Student: The target is a Mov34/MPN/PAD-1 family protein from Bacteroidota, possibly a single domain of it, and the binder is a nanobody.

Target sequence: MSNMCKAIRFKLPNNEILQINGDVIKKLSSFKQIESKSTEAGGILLGRIIKETNHLIIDELTIPSHNDVRKRFYFKRNKNSHQEIVDIRWLESDKTENYFGEWHTHAEDIPIPSSVDKNDWRRRVKEDKLFLFFLISIIVGRKNIGVWLTDKNKKTVKLRKINVGI

Starting nanobody: EVQLVESGGGLVQPGGSLRLSCTASGMISGSYEIGWYRQAPGNQRELAATINTIDLANYADSVKGRFTISRDKNTVYLQMNSLKPEDTAVYYCHLQLKENWRDSPTYWGQGTQVTVSS

Modelled complex:
């Protein structure tokens, strides 16, 4: 892991870019389940579309609140607490910062989504009022992060990380 | 104001092909899904094909392998091959625009008739 938190980029199905800003990576990393009794953390991903390129940028997230359910292998966010943050950020950004998806942690080095995770993501993409017509999902492991995209009518696809030189 | 203009319908024999187009006028920003629904007489409108801003396509089972949706900026195309009589319907261009996480206006074209008959 770099001493500087760099943005991480992933290739979308249409070869456009999903960027996760460095400060978001830093916050995600601070919730890693390193200790044997650490509980899962999670929240909502916020971002925007870059008009000129149609690239997606995740530049903000919500973090666990007191009302969330957190266990070693389970996280359930309190909908109202996180929705309030989404609403505030949407207004403060002049309606450009929107709900892109969710994140949570796994107590494993290289994260792999469970069938429960995949079923939850498919449900969210169909039932939630998403800004995107697909859901971005991040799982934070102890040594790595994974990023997935779920479309309402397709299986979940793991996004391929793009190596950035500088 | 967004308006949708379809073209390309017509009469063709079974096994034939048609290409529909739909152009969205006006400024489209944000996330969207655009495509085609179809309605045969006496039936409800049903999905034929859609495509979103990252070119993920969705097809009704009845048209998979025969129809191909594609997008070039604010124009969407539906290539319909191996047409069958049951494909006879009015095909409506449909745009669902997400201006933000809560506002998702929809727009419909006027429809274009596709008739598959010998």
């Amino acid at each position: 892991m770099s001493n500087m938190c760099k943005a991480i980029r992933f290739k979308l199905p249409n070869n456009e870019i999903l960027q996760i800003n460095g400060d978001v990576i830093k916050k995600l990393s601070s919730f890693k389940q390193i200790e044997s009794k650490s509980t899962e953390a999670g929240g909502i991903l916020l971002g925007r579309i870059i008009k000129e390129t149609n690239h997606l940028i995740i530049d903000e997230l919500t973090i666990p609140s007191h009302n969330d359910v957190r266990k070693r292998f389970y996280f359930k966010r309190n909908k109202n607490s996180h929705q309030e943050i989404v609403d505030i950020r949407w207004l403060e950004s002049d309606k450009t910062e929107n709900y892109f998806g969710e994140w949570h942690t796994h107590a494993e080095d290289i994260p792999i989504p469970s069938s429960v995770d995949k079923n939850d993501w498919r449900r969210r993409v169909k039932e939630d009022k998403l800004f995107l017509f697909f859901l971005i999902s991040i799982i934070v492991g102890r040594k790595n992060i994974g990023v997935w995209l779920t479309d309402k009518n397709k299986k979940t696809v793991k996004l391929r990380k793009i190596n950035v030189g500088i | 104001e967004v308006q949708l203009v379809e073209s390309g319908g017509g009469l063709v024999q079974p096994g034939g092909s048609l290409r529909l187009s739909c152009t969205a006028s006006g400024m489209i920003s944000g996330s969207y899904e655009i495509g085609w629904y179809r309605q045969a007489p006496g039936n409800q409108r049903e999905l034929a094909a859609t495509i979103n801003t990252i070119d993920l396509a969705n097809y009704a089972d009845s048209v998979k392998g025969r129809f191909t949706i594609s997008r070039d900026k604010n124009t969407v195309y539906l290539q319909m091959n191996s047409l069958k009589p049951e494909d006879t319907a009015v095909y409506y261009c449909h745009l669902q625009l997400k201006e933000n996480w809560r506002d998702s206006p929809t727009y419909w074209g006027q429809g274009t008739q596709v008739t598959v008959s010998s």

Where is the site?

Tutor: It spans the target's loop from K129 to F134, a helical face with Q83, D87 and W90, and loops carrying P13, N14, K152 and N153. Numbering is sequential along each chain, with no antibody scheme. All structures and binding effects here are predictions, and none is measured.

Student: Each variant mutates the parent, the best nanobody so far. What does S31→L + K98→M do, in CDR1 and CDR3?

Tutor: It is strongly disfavored by the calculation. In the parent, S31 hydrogen-bonds to the backbone of target F131, and K98 to that of target L130. Neither new side chain can make such a bond, which may matter, but the variant has no reliable docked structure to check.

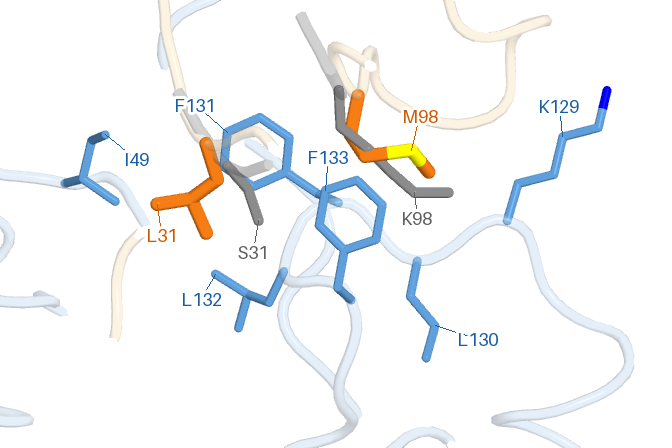
S31→L + K98→M near target L130, F131 and F133, with old side chains gray, new ones orange and target residues blue. Dashes in these pictures mark polar contacts in a single prediction; the text follows the consensus of the predictions, so the two can differ.

Student: And L56→T + K98→G, in CDR2 and CDR3?

Tutor: That scores below the parent. T56 gains a hydrogen bond to target D151 but gives up target P13. Glycine loses lysine's bond to target L130 and only grazes F131 and F133, while binder S31 also loses its bond. A looser hold on this loop is a plausible cause, though the mutations cannot be separated.

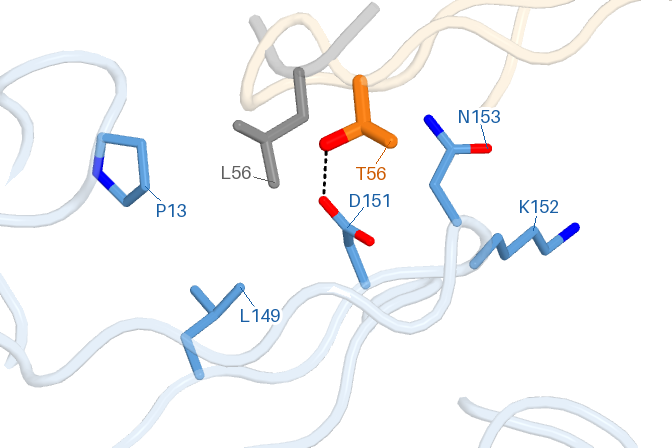
L56→T near target P13, L149 and D151.

Student: What about Q96→E + K98→R, both in CDR3?

Tutor: The pair is predicted to bind better and becomes the parent. E96 rests against target F133 as glutamine does. R98 keeps the backbone bond to target L130 and contact with F131 and F133, and also reaches K129. Binder W101 gains a hydrogen bond to target D87. Arginine's long, donor-rich side chain may suit this loop, but the credit belongs to the pair.

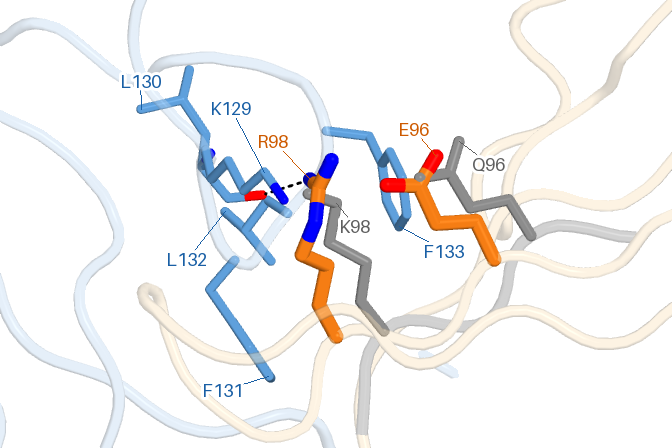
Q96→E + K98→R beside target K129 through F133.

Student: How does D55→M + E96→L + W101→M fare, across CDR2 and CDR3?

Tutor: It is predicted to bind more weakly. M55 and L96 keep the same target neighbors, N14 and F133. M101 trades tryptophan's contacts with target Q83 and V86, and its bond to D87, for contact with Y99. Binder I54 also slips off target P13. The added hydrophobic side chains seem to buy little, though no single one can be blamed.

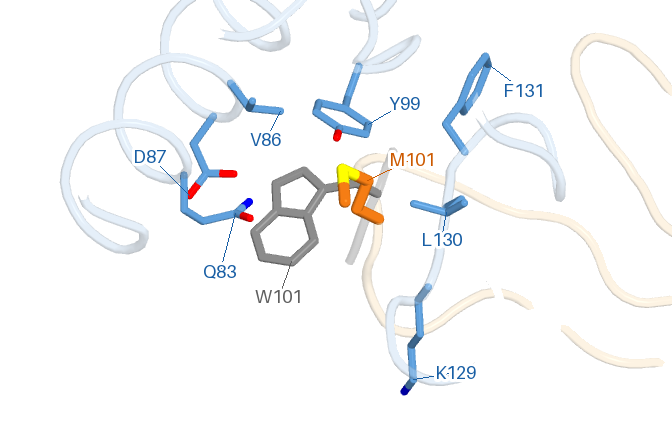
W101→M near target Q83, V86, D87 and Y99.

Student: What happens with S31→V + R98→F?

Tutor: It scores far below the parent, and no dependable complex emerges. As with leucine and methionine at these positions, both side chains that hydrogen-bond to the target's backbone are removed. I infer that nonpolar bulk cannot replace those bonds, even beside phenylalanines.

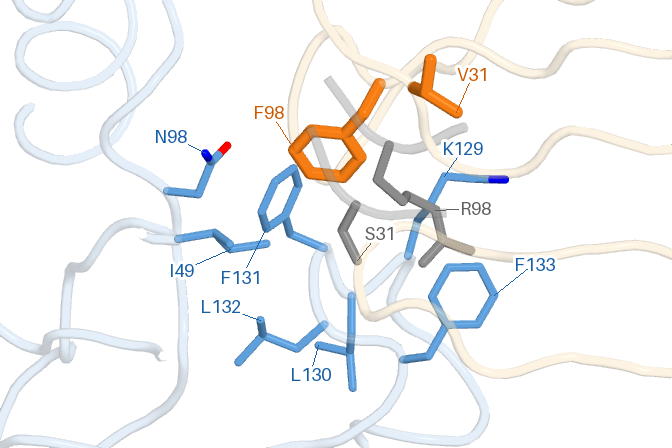
S31→V + R98→F near target L130, F131 and F133.

Student: And S31→F + N52→D, in CDR1 and CDR2?

Tutor: This is predicted to be very damaging. F31 spreads over target I49 and F131 through F134, but loses serine's backbone bond. D52, like asparagine, only skims the target, yet brings a charge near F133 and F134. Binder I54 loses target P13, and L56 shifts from target D151 to F134. Either mutation could be responsible, and the wider contact at 31 does not rescue the pair.

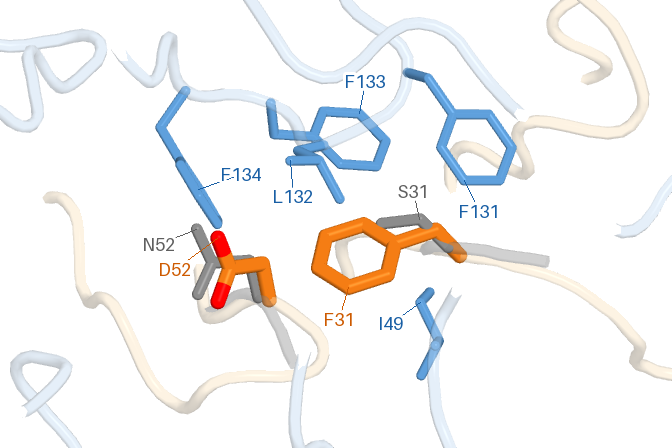
S31→F + N52→D near target I49 and F131 through F134.

Student: What does W101→N do alone, in CDR3?

Tutor: It is predicted to bind more tightly and is carried forward. Tryptophan lies against target Q83 and V86 and bonds to D87. Asparagine instead hydrogen-bonds to Q83 and touches target Y99, while the backbone of binder R102 gains a bond to target K129. A small polar residue may let CDR3 settle better here. Methionine also reaches Y99 in the earlier triple variant, but makes no bond to Q83.

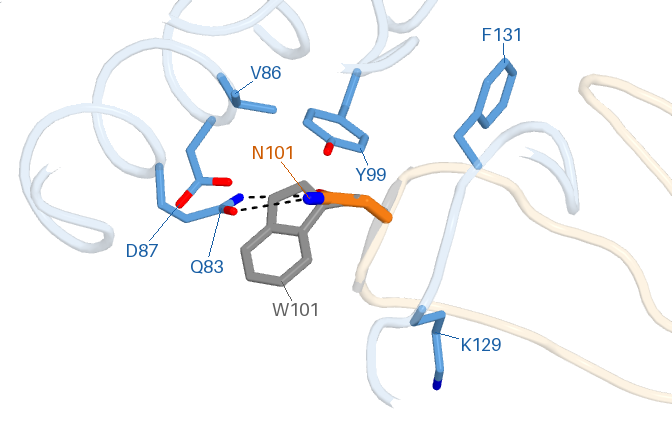
W101→N near target Q83, D87, Y99 and K129.

Student: How about E33→V in CDR1?

Tutor: The calculation disfavors it heavily. Glutamate touches target F133 and forms a salt bridge with target K152. Valine keeps F133 but loses the lysine entirely. Since this is a lone mutation, it is good evidence that the charge pair matters.

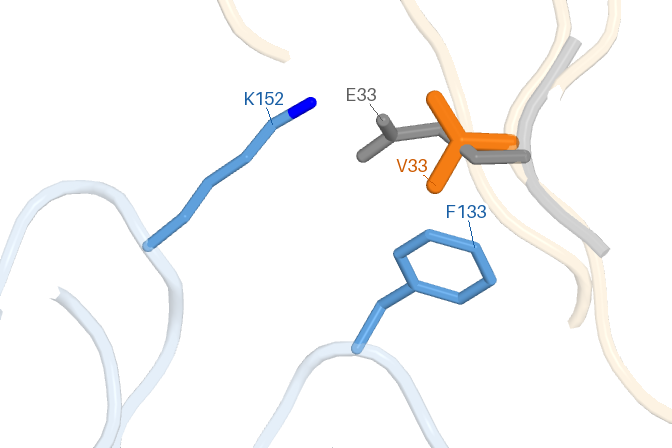
E33→V beside target F133 and K152.

Student: And E99→Q in CDR3?

Tutor: It is predicted to be tolerated, scoring about level, so the parent stays. E99 bonds to target W90 through its backbone, whereas Q99 only brushes target W90, N98 and F131. Neither the charge nor that bond appears critical.

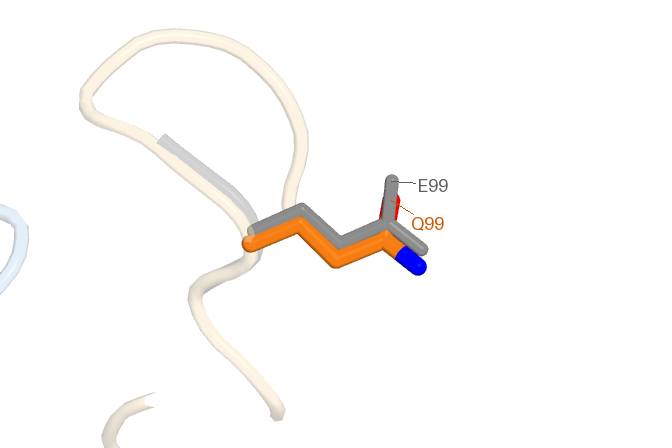
E99→Q, with no target residue close enough to be drawn.

Student: What comes of I54→S in CDR2?

Tutor: It is predicted to bind much worse. Isoleucine nestles against target P13, N14 and F134. Serine keeps F134 and makes a backbone bond to N14, but loses P13. Binder A57 and R102 lose backbone bonds to target N153 and K129, although N58 picks up one to N153. The proline and phenylalanine probably need a substantial hydrophobic partner.

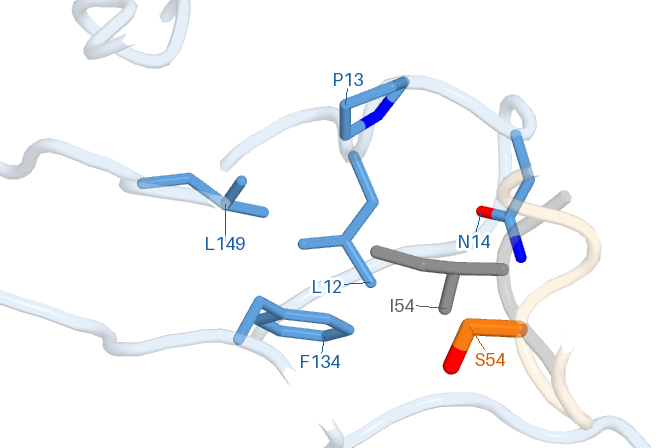
I54→S among target L12, P13, N14 and F134.

Student: What about E96→Q + R98→E?

Tutor: It scores below the parent. Q96, the starting residue, still touches target F133. E98 lies along target K129, L130 and F133, but loses F131 and the bond to L130's backbone. Binder N101 also loses its bond to target Q83. Glutamate cannot donate to a backbone carbonyl as lysine and arginine can, a likely cost, though the reversion at 96 may contribute.

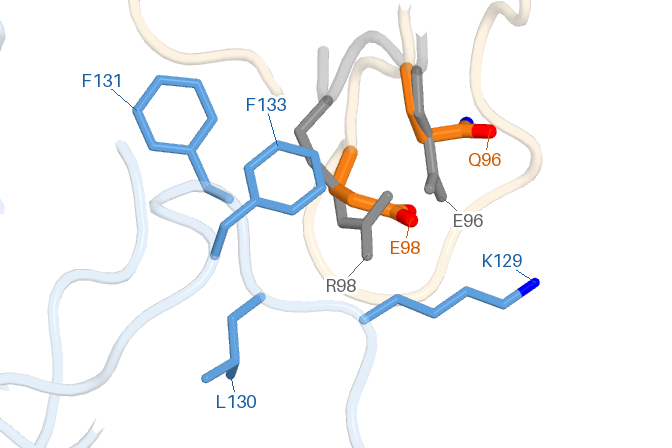
E96→Q + R98→E near target K129, L130, F131 and F133.

Student: And D55→S in CDR2?

Tutor: It is predicted to bind worse. Aspartate sits against target N14, which serine hardly reaches. Binder I54 loses N14 too, and the bond to target N153 passes from binder A57 to N58. D55 may help position CDR2 against the target.

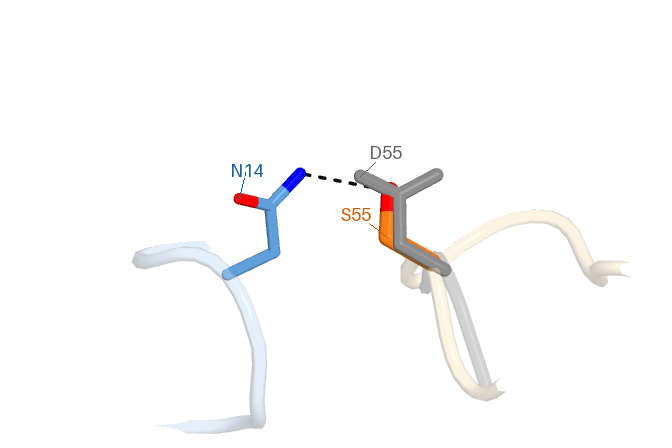
D55→S beside target N14.

Student: How does R102→S in CDR3 turn out?

Tutor: It is disfavored by the calculation. Arginine leans on target Q83, forms a salt bridge with D87 and bonds to K129 through its backbone. Serine retains only a faint touch on K129, and binder N101 moves its bond from target Q83 to the backbone of F131. Both length and positive charge seem useful for reaching the helix.

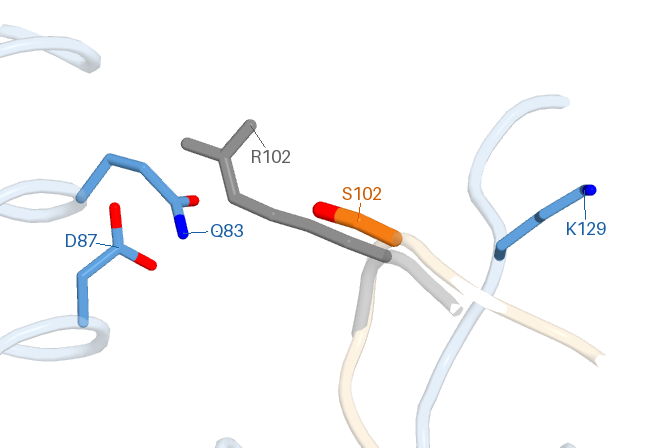
R102→S near target Q83, D87 and K129.

Student: What does N58→S do, in CDR2?

Tutor: The predicted binding is essentially unchanged, and the parent stays. Asparagine is only loosely near target K152 and N153. Serine hydrogen-bonds to N153, and binder T50 gains a bond to K152. Such exposed bonds may merely replace bonds to water.

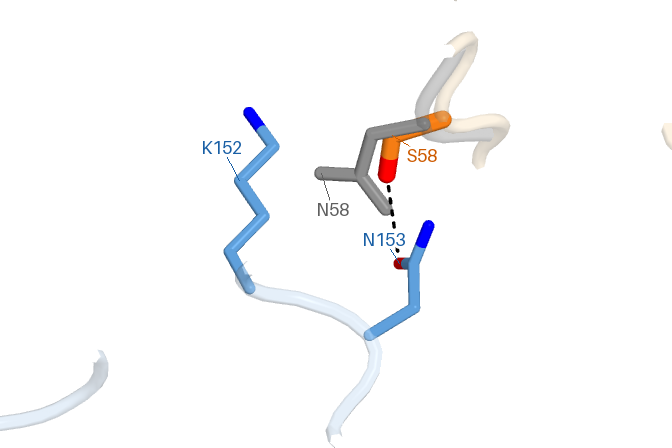
N58→S beside target K152 and N153.

Student: And L56→F + N100→H, in CDR2 and CDR3?

Tutor: The pair scores about the same as the parent and is not kept. F56 adds target N14, L149 and D151 to leucine's P13 and F134. H100 stays on target W90 and adds a bond to D87. However, binder I54 and D55 no longer lie against target N14, though I54 gains a backbone bond to it, and A57 loses its bond to target N153. The gains and losses may cancel.

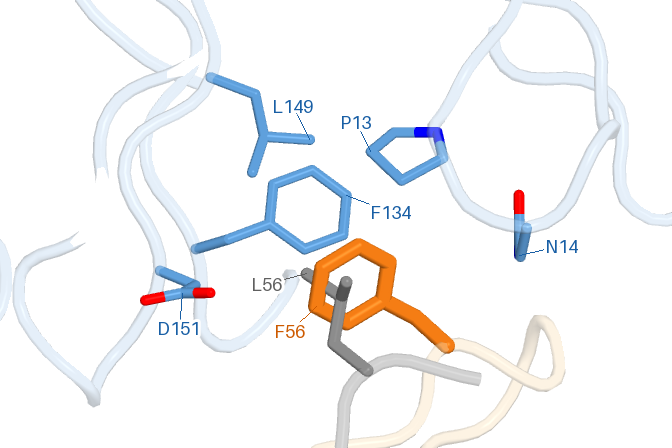
L56→F near target P13, N14, F134, L149 and D151.

Student: What about N52→T + P105→R + T106→D, in CDR2 and CDR3?

Tutor: It is predicted to be advantageous and becomes the parent. T52, like asparagine, only grazes target F133, and positions 105 and 106 make no lasting target contact before or after. Binder S104 does gain a hydrogen bond to target K129. Replacing proline might let CDR3 adjust, but the mutated residues' own contacts do not explain the gain.

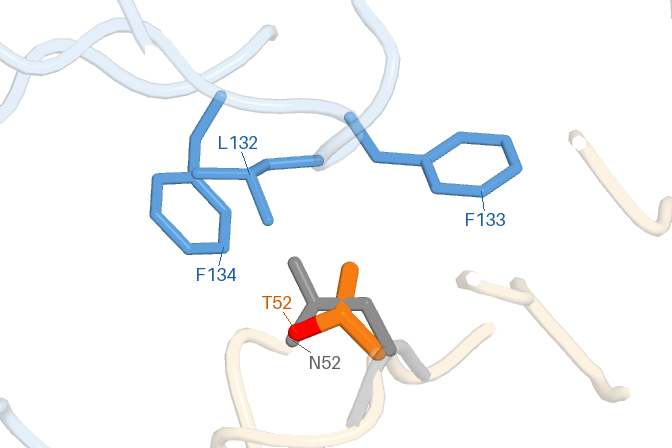
N52→T near target L132, F133 and F134.

Student: Which design is best overall?

Tutor: That last one, carrying N52→T + Q96→E + K98→R + W101→N + P105→R + T106→D. It scores far above the starting nanobody, and its interface is modelled with confidence.

Final nanobody: EVQLVESGGGLVQPGGSLRLSCTASGMISGSYEIGWYRQAPGNQRELAATITTIDLANYADSVKGRFTISRDKNTVYLQMNSLKPEDTAVYYCHLELRENNRDSRDYWGQGTQVTVSS

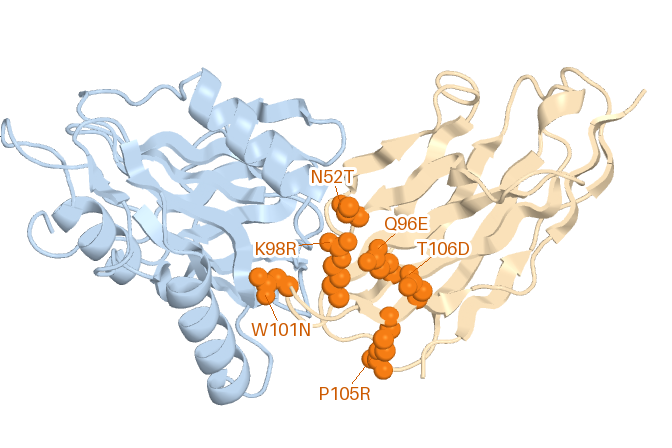
The whole final complex, with the target pale blue, the binder pale orange and side chains that differ from the start as orange spheres.

Student: So what does this target want from a binder?

Tutor: The predictions favor an acid at binder 33 for target K152, a hydrophobic residue like isoleucine at 54 for target P13 and F134, and arginine at 102 for target D87. Aspartate at 55 and asparagine at 101 suit target N14 and Q83. Single mutations support each of these.

They also favor serine at 31 and a long, positive hydrogen-bond donor at 98, bonding to the target's backbone at F131 and L130, although these positions only change alongside others. Binder 58 and 99 accept the similar residues tried, and 56 and 100 accept larger ones together.

The predictions argue against nonpolar replacements at 31, 33 and 98, glycine or an acid at 98, and shrinking 54, 55 or 102 to serine. Extra contacts alone are no reason to expect tighter binding, especially when they cost a salt bridge or a bond to the backbone of the target's central loop.